# Shaping a minibinder against an Ignavibacterium peroxiredoxin

The target is a thioredoxin-dependent peroxiredoxin from Ignavibacterium, or one domain of it: MKVGDIAPDFTILNQQGEEFNLYKNLNRNVLLIFYPKDNTLVCSNQLRDYQLNIEKFNQLDVQLVAINIADKETHKNFCDNIDINFPVLSDVDKKVSEQYSALNLFGQNKRMIVLIGKDKKIKLIRKMFSITYITSDELVKEIISLPLN

The starting design is a 79-residue minibinder: NSLTPEERAILIGDLMDIRAEYRSALATGDPEKADENDPEEMEAEADALLSPAQRRALAPLFEEQRRLYRAVQRLKAQQ

Modelled complex:
Amino acid sequence: MKVGDIAPDFTILNQQGEEFNLYKNLNRNVLLIFYPKDNTLVCSNQLRDYQLNIEKFNQLDVQLVAINIADKETHKNFCDNIDINFPVLSDVDKKVSEQYSALNLFGQNKRMIVLIGKDKKIKLIRKMFSITYITSDELVKEIISLPLN
Amino acid sequence: NSLTPEERAILIGDLMDIRAEYRSALATGDPEKADENDPEEMEAEADALLSPAQRRALAPLFEEQRRLYRAVQRLKAQQ
Repeated sequence: MKVGDIAPDFTILNQQGEEFNLYKNLNRNVLLIFYPKDNTLVCSNQLRDYQLNIEKFNQLDVQLVAINIADKETHKNFCDNIDINFPVLSDVDKKVSEQYSALNLFGQNKRMIVLIGKDKKIKLIRKMFSITYITSDELVKEIISLPLN
Repeated sequence: NSLTPEERAILIGDLMDIRAEYRSALATGDPEKADENDPEEMEAEADALLSPAQRRALAPLFEEQRRLYRAVQRLKAQQ
């Protein structure tokens, strides 16, 4: 999977048990945020930073969508604990993570972001070490440099 | 800066996963299975996290990743 490829479509549940379909949400650009595990310090800091700066992403017409293999109850507790209001999707059968090459060889999620344009094409892929994350400020700067519109 | 033993183990695990992807891509002739991140960018990120001693200890792994990355890039160019 590389920049310029068509992003695979999917439908899975958010933390409220509601369906999220990727292609139906591409009236905006979508930032998929794959992360290893709920309730860890790095994942909490990453998602909290993105939530606190969500208006910067909204100004770029970018919807934040996080995803990993945990179930919706685990995600709901996590989102309530750190006050996350954007969708956090439950990929319990690992199919979406496999399609996006977001699993390691042990079947655990990598820390990875994928920006998907309104044209369904992948615009950005950033893979990160599990012990760090790209800040919202750095990410916004990188997205501004892209030919999104 | 320096990593705790737990943080170092996680970083080493991430590096081993990337290496395994490169080796798999070369063994199967399928370069699309390999991590496409530039190893210079990955090393710069790691250097910000590592002490000089930790960086020296991991240097052989970083050197192997560069070699494997170049081999995967050559495989892509042949297709």

The site lies mostly on target loops, where hydrophobic Phe129 and Ile131 flank Ser130, with Asn104, Lys110 and the strand residue Lys127 also in reach. The binder meets it with two helices and adjoining loops. All structures here, and all verdicts on whether a change strengthens, weakens or maintains binding, come from computation rather than experiment.

Each trial makes one or two replacements in the baseline, the best design up to that point, and is compared with it.

## Trial 1: Asp35Gln and Glu36Ile

In the loop between binder helices 1 and 2, Asp35 forms a salt bridge with target Lys127, while Glu36 grazes target Met1 and Lys127.

The pair ranks about level with the baseline and is not kept. Gln35 only brushes the lysine, but Ile36 packs against it, so a nonpolar contact may offset the lost charge pair.

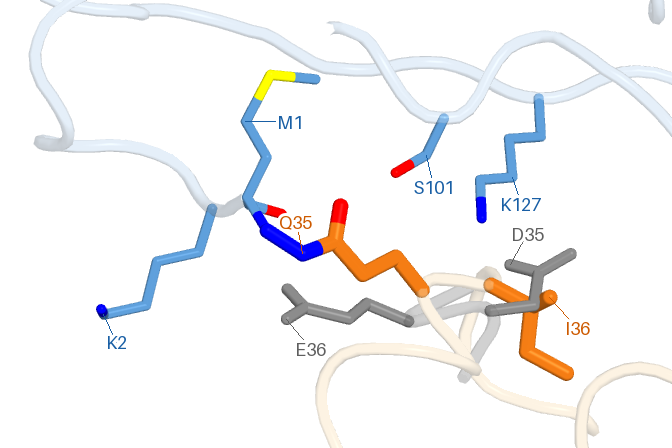
Asp35Gln and Glu36Ile near target Met1, Lys2, Ser101 and Lys127, with old side chains gray, new ones orange and target residues blue. The close-ups each come from a single predicted structure, whose polar contacts are dashed; some don't hold up in repeat predictions, and the text doesn't count them.

## Trial 2: Ile18Glu and Met42Glu

Both binder positions face target Phe129: Ile18 skims it from helix 1, and Met42 packs against it from helix 2.

The predicted effect is neutral, and the baseline stands. Glu18 makes no lasting contact, while Glu42 still lies against the ring, probably using the carbon stem beneath its charged tip.

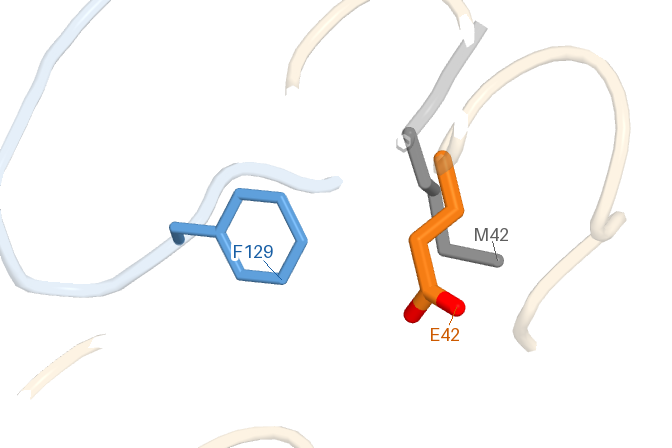
Met42Glu beside target Phe129.

## Trial 3: Leu49Met

Leu49, on binder helix 2, rests against target Ile131.

The ranking hardly moves, so leucine stays. Methionine is similarly sized and hydrophobic, which may explain the tolerance, though its modelled placement is too uncertain to describe.

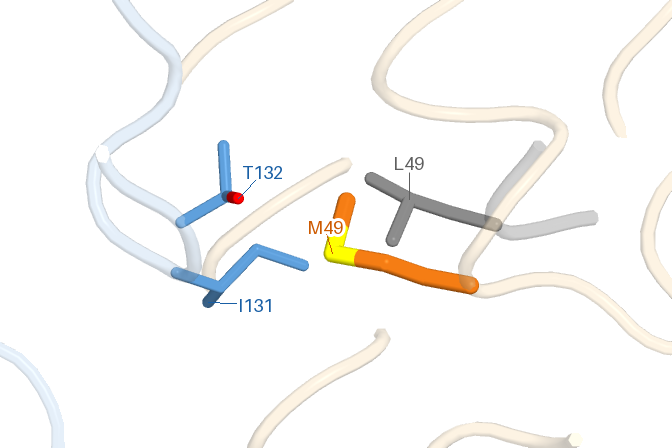
Leu49Met with target Ile131 and Thr132.

## Trial 4: Leu11Phe and Ala20Ile

On binder helix 1, Leu11 packs against target Phe129 and Ile131, and Ala20 lightly touches target Leu105.

This variant ranks worse and is dropped. No reliable arrangement of the complex emerges. Both replacements add bulk, so either could be crowding the interface.

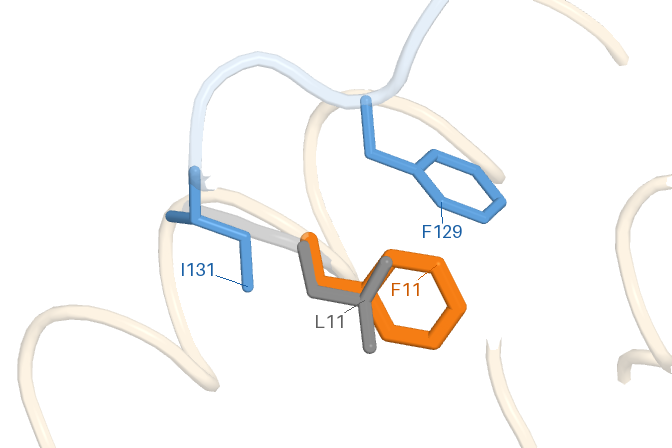
Leu11Phe laid onto the earlier design's pose, near target Phe129 and Ile131.

## Trial 5: Asn37Glu

Binder loop residue Asn37 lies against target Lys127 and hydrogen-bonds to its backbone.

There is no clear predicted gain or loss, and the baseline holds. Glu37 only grazes target Ile125 and Lys127. Meanwhile, binder Glu45 trades its packing on target Phe129 for a salt bridge with target Arg126, so the changes may roughly cancel.

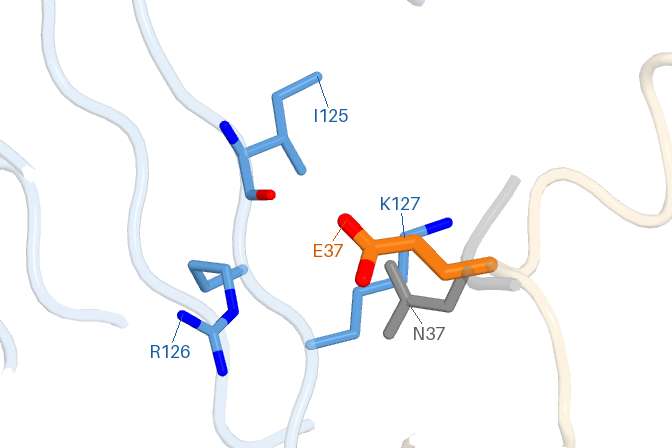
Asn37Glu alongside target Ile125, Arg126 and Lys127.

## Trial 6: Glu7Met and Leu49Ile

Target Ile131 has a faint contact with Glu7 on binder helix 1 and a fuller one with Leu49 on helix 2.

The design ranks much as before, and neither replacement is retained. Met7 and Ile49 both pack against Ile131, suggesting that extra hydrophobic contact here does not automatically help.

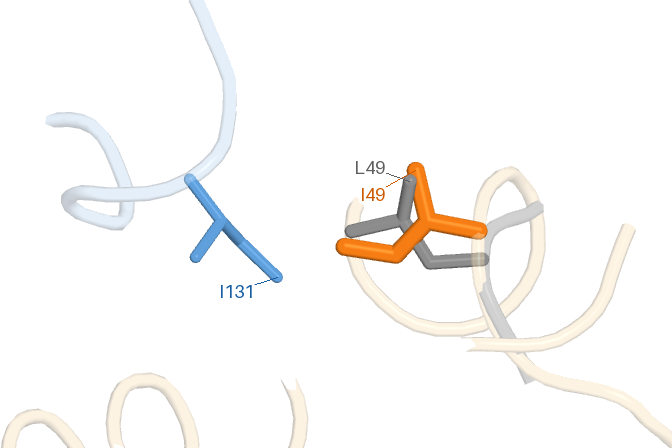
Leu49Ile next to target Ile131.

## Trial 7: Glu36Asn

Glu36, in the binder's connecting loop, sits at the edge of target Met1 and Lys127.

The variant ranks better and becomes the baseline. Asn36 has no consistent target contact, and binder Asp17 loses its hydrogen bond to target Asn104, so the contacts do not explain the result. Asparagine readily adopts turn conformations and may simply suit this loop.

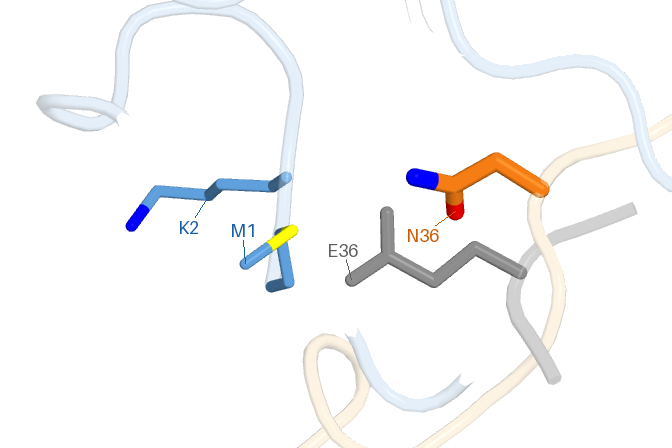
Glu36Asn near target Met1 and Lys2.

## Trial 8: Leu3Lys

Leu3 lies in the loop preceding binder helix 1 and packs against target Ile131.

The result is a large predicted loss, and leucine is kept. The complex cannot be modelled with confidence, but a charged amine is plausibly a poor substitute for a branched hydrocarbon beside isoleucine.

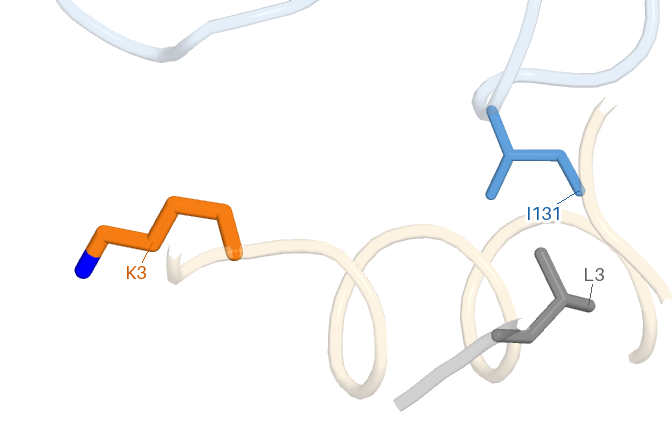
Leu3Lys superimposed on the earlier design's pose, with target Ile131.

## Trial 9: Glu21Pro and Met42Thr

Glu21 on binder helix 1 forms a salt bridge with target Lys110, while Met42 on helix 2 leans on target Phe129.

The pair is predicted to bind far more weakly and is discarded. Its placement is unresolved. Proline removes the charge and tends to disrupt helices, while threonine has less reach than methionine; either could be responsible.

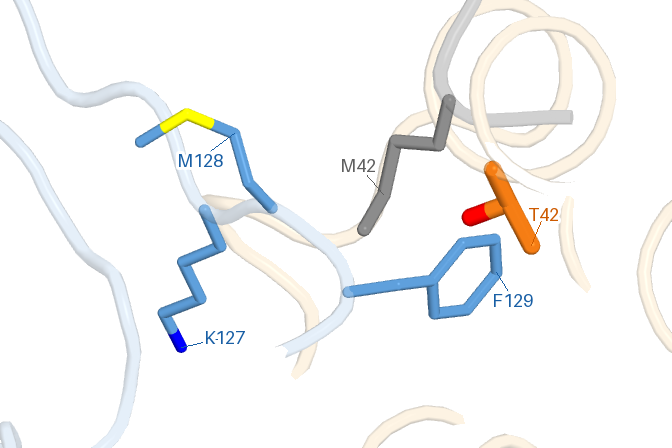
Met42Thr placed on the earlier design's pose, near target Lys127, Met128 and Phe129.

## Trial 10: Glu45Val and Leu49Tyr

On binder helix 2, Glu45 now pairs with target Arg126, and Leu49 contacts target Ile131.

The predicted effect is negative, so both original residues stay. There is no dependable structure to inspect. Valine cannot form the salt bridge and tyrosine may be too large, but their effects cannot be separated.

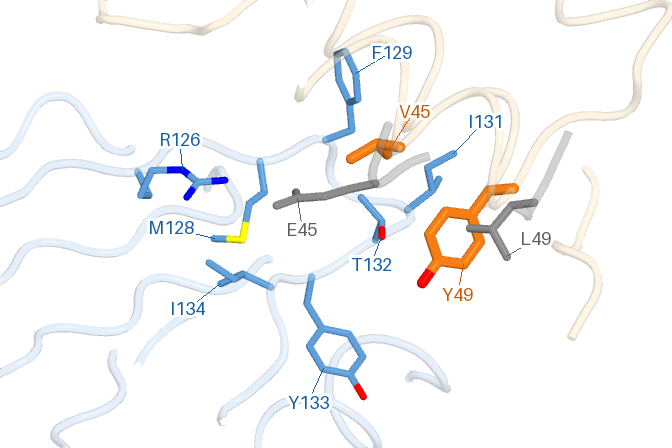
Glu45Val and Leu49Tyr laid onto the earlier design's pose, with target residues including Arg126, Phe129, Ile131 and Thr132.

## Trial 11: Leu3Val and Gly13Leu

Binder Leu3 packs against target Ile131, while Gly13 on helix 1 has no regular contact with the target.

Together the replacements give a predicted gain, and both enter the baseline. Val3 only brushes Ile131, but Leu13 reaches target Phe106. Elsewhere, binder Glu32 forms a salt bridge with target Lys2, Asn36 packs against target Ile125, and Asn37 releases target Lys127. Leucine's new hydrophobic contact and its greater helix preference than glycine are plausible reasons, although neither replacement is tested alone.

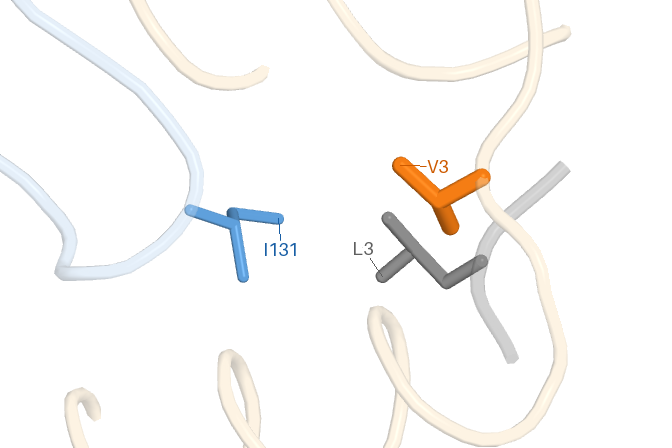
Leu3Val beside target Ile131.

## Trial 12: Asp17Trp

From binder helix 1, Asp17 packs against target Asn104, hydrogen-bonds to the backbone of Leu105 and forms a salt bridge with Lys110.

Tryptophan ranks far worse and is rejected. It lies against target Asn104 and Phe106 but makes neither polar link. Binder Asn37 regains its hydrogen bond, while the contacts of binder Ala20, Glu32 and Asn36 with target Leu105, Lys2 and Ile125 disappear. Aromatic packing apparently cannot replace a well-placed carboxylate.

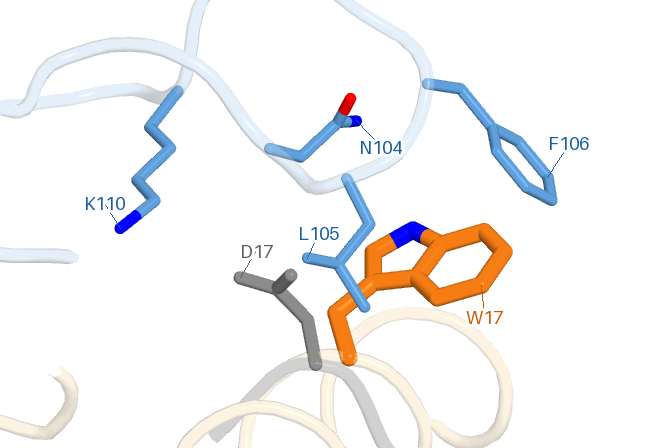
Asp17Trp among target Asn104, Leu105, Phe106 and Lys110.

## Trial 13: Ala46Gln

Ala46 on binder helix 2 is just within reach of target Phe129.

A predicted loss follows, and alanine remains. Gln46 touches the ring no more closely, while binder Asn36 leaves target Ile125 and Asn37 bonds again to the Lys127 backbone. The longer side chain may disturb the fit, but these contacts offer no clear cause.

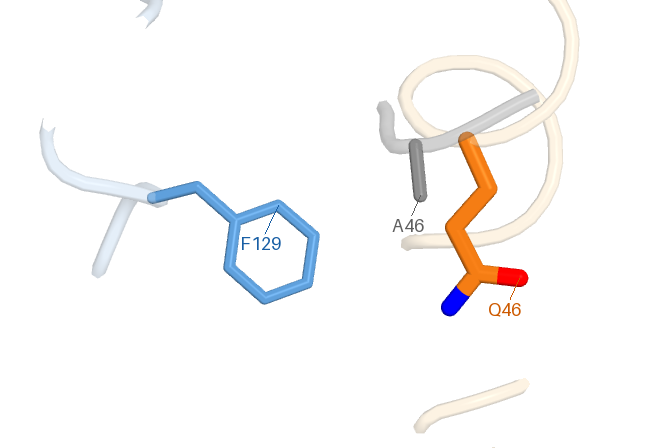
Ala46Gln near target Phe129.

## Trial 14: Leu11Trp

Binder Leu11 spans target Phe129 and Ile131 from helix 1.

This design is predicted to bind much more weakly, so it is set aside. Although the model gives no trustworthy placement, the result agrees with the phenylalanine-containing variant in trial 4: the space probably fits leucine better than an aromatic ring.

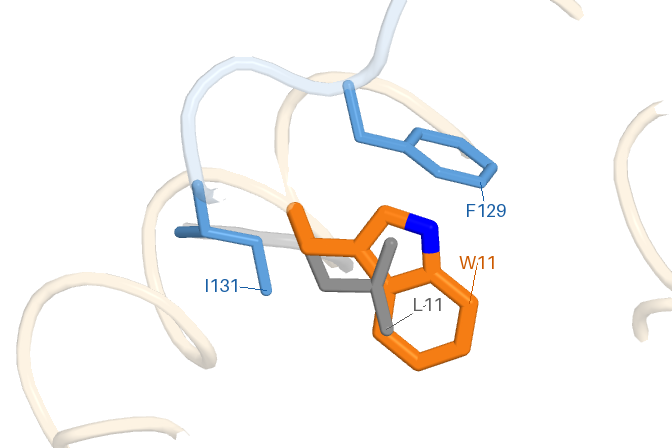
Leu11Trp overlaid on the earlier design's pose, with target Phe129 and Ile131.

## Trial 15: Leu49Asp

In the current baseline, binder Leu49 packs against both Ile131 and Thr132 of the target.

Aspartate ranks worse, leaving the baseline unchanged. It makes only glancing contact with those residues, and binder Asn36 loses target Ile125. New packing of binder Ile18 and Phe62 on target Phe129, and of Asn37 on target Arg126, does not compensate. Given the tolerance for methionine and isoleucine, position 49 seems to favor a medium-sized hydrophobic residue.

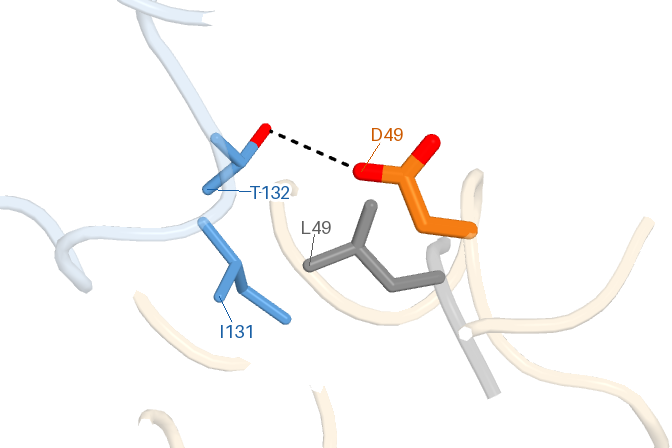
Leu49Asp beside target Ile131 and Thr132.

## Trial 16: Met16Arg and Asp17Glu

On binder helix 1, Met16 grazes target Leu105, while Asp17 engages target Asn104, the Leu105 backbone and Lys110.

The predicted effect is negative, and the pair is not adopted. Arg16 finds no steady partner, Glu17 retains only the Asn104 packing, and binder Ala20 loses Leu105. Glutamate preserves the charge, so its extra carbon may misplace the carboxylate, though Arg16 could share the blame.

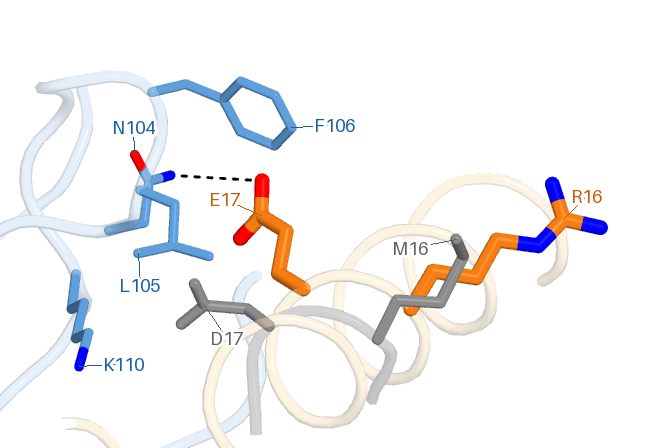
Asp17Glu and Met16Arg with target Asn104, Leu105, Phe106 and Lys110.

## Trial 17: Asp14Met

Asp14 on binder helix 1 packs against target Phe129 and hydrogen-bonds to both the side chain and backbone of target Ser130.

The predicted loss is large, and aspartate stays. The variant's position on the target is uncertain, but methionine lacks the oxygens that accept those hydrogen bonds, a likely cause.

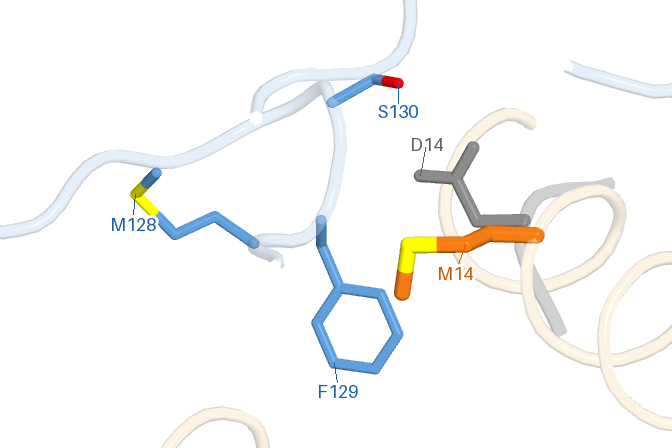
Asp14Met laid onto the earlier design's pose, near target Met128, Phe129 and Ser130.

## Trial 18: Asp14Leu

Leucine is closer in shape to binder Asp14, which touches target Phe129 and bonds to target Ser130.

It ranks far worse and is not carried forward. Again, no convincing complex is modelled. Two differently shaped hydrophobic residues give the same result, suggesting that hydrogen bonding is what matters here.

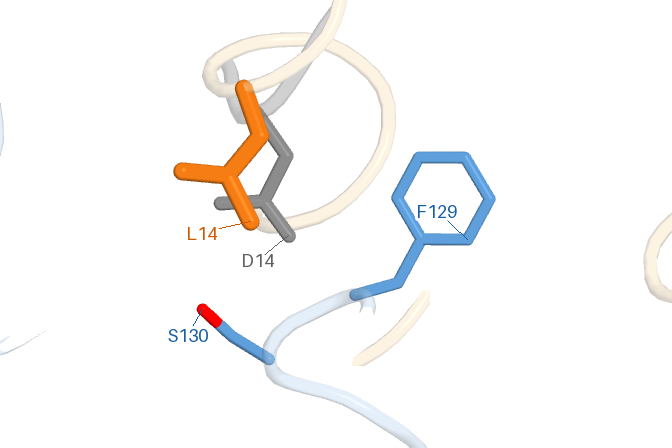
Asp14Leu superimposed on the earlier design's pose, with target Phe129 and Ser130.

## Trial 19: Met42Lys

Met42 reaches from binder helix 2 to pack against target Phe129.

The variant is predicted to bind far more tightly and becomes the baseline. Lys42 preserves that packing and adds a hydrogen bond to the target's Lys127 backbone. Binder Asp35 also gains hydrogen bonds, one to the backbone of target Met1 and one from its own backbone to Lys127. Lysine probably does two jobs: its carbon chain covers the ring, as methionine and glutamate can, while its amine donates a hydrogen bond that neither can supply.

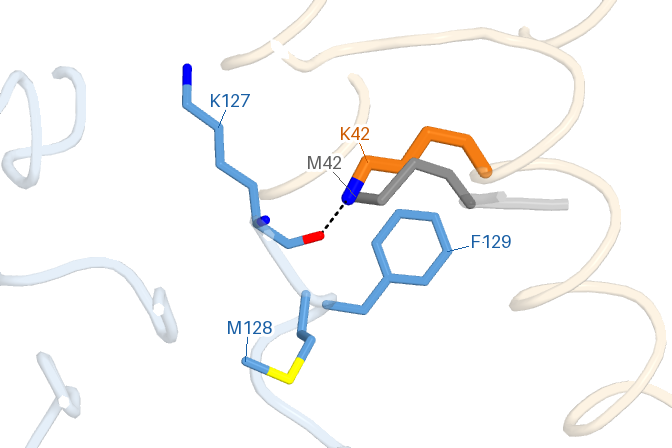
Met42Lys with target Lys127, Met128 and Phe129.

## The best design

The best design carries Leu3Val, Gly13Leu, Glu36Asn and Met42Lys. It ranks far better than the start, and its interface is predicted with confidence.

Its sequence is: NSVTPEERAILILDLMDIRAEYRSALATGDPEKADNNDPEEKEAEADALLSPAQRRALAPLFEEQRRLYRAVQRLKAQQ

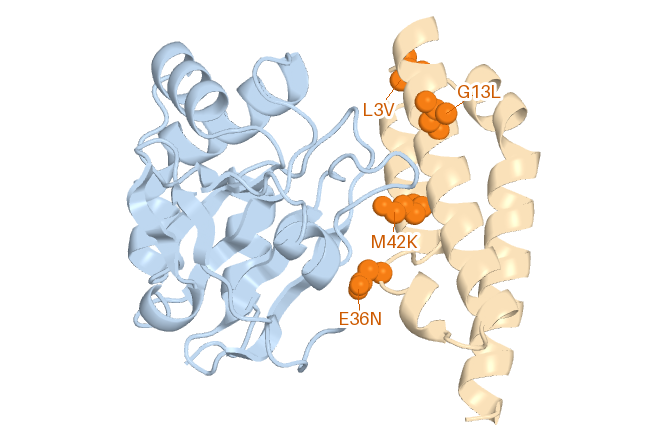
The whole final complex, with the target pale blue, the binder pale orange and side chains that differ from the start as orange spheres.

## What this target wants

The predictions favor moderately sized hydrophobic side chains around target Phe129 and Ile131, supplied by binder Ile10, Leu11, Leu15 and Leu49. They also favor Leu13 against target Phe106, at least in combination with Val3.

Precisely placed polar groups appear just as important: binder Asp14 for target Ser130, and Asp17 for the target's Leu105 backbone and Lys110. Binder Glu21 forms modelled salt bridges with target Lys110 and Lys127, though it is never changed alone. At binder position 42, the predictions favor lysine, which combines packing on Phe129 with a hydrogen bond to the Lys127 backbone. At loop position 36 they favor asparagine, which in the final model contacts target Met1, Ile125 and Lys127.

On the binder, the predictions argue against aromatic bulk at 11, hydrophobic replacements at 14, tryptophan at 17, lysine at 3, glutamine at 46 and aspartate at 49. Proline at 21 and glutamate at 17 are also suspect, although each is tested only with a second replacement.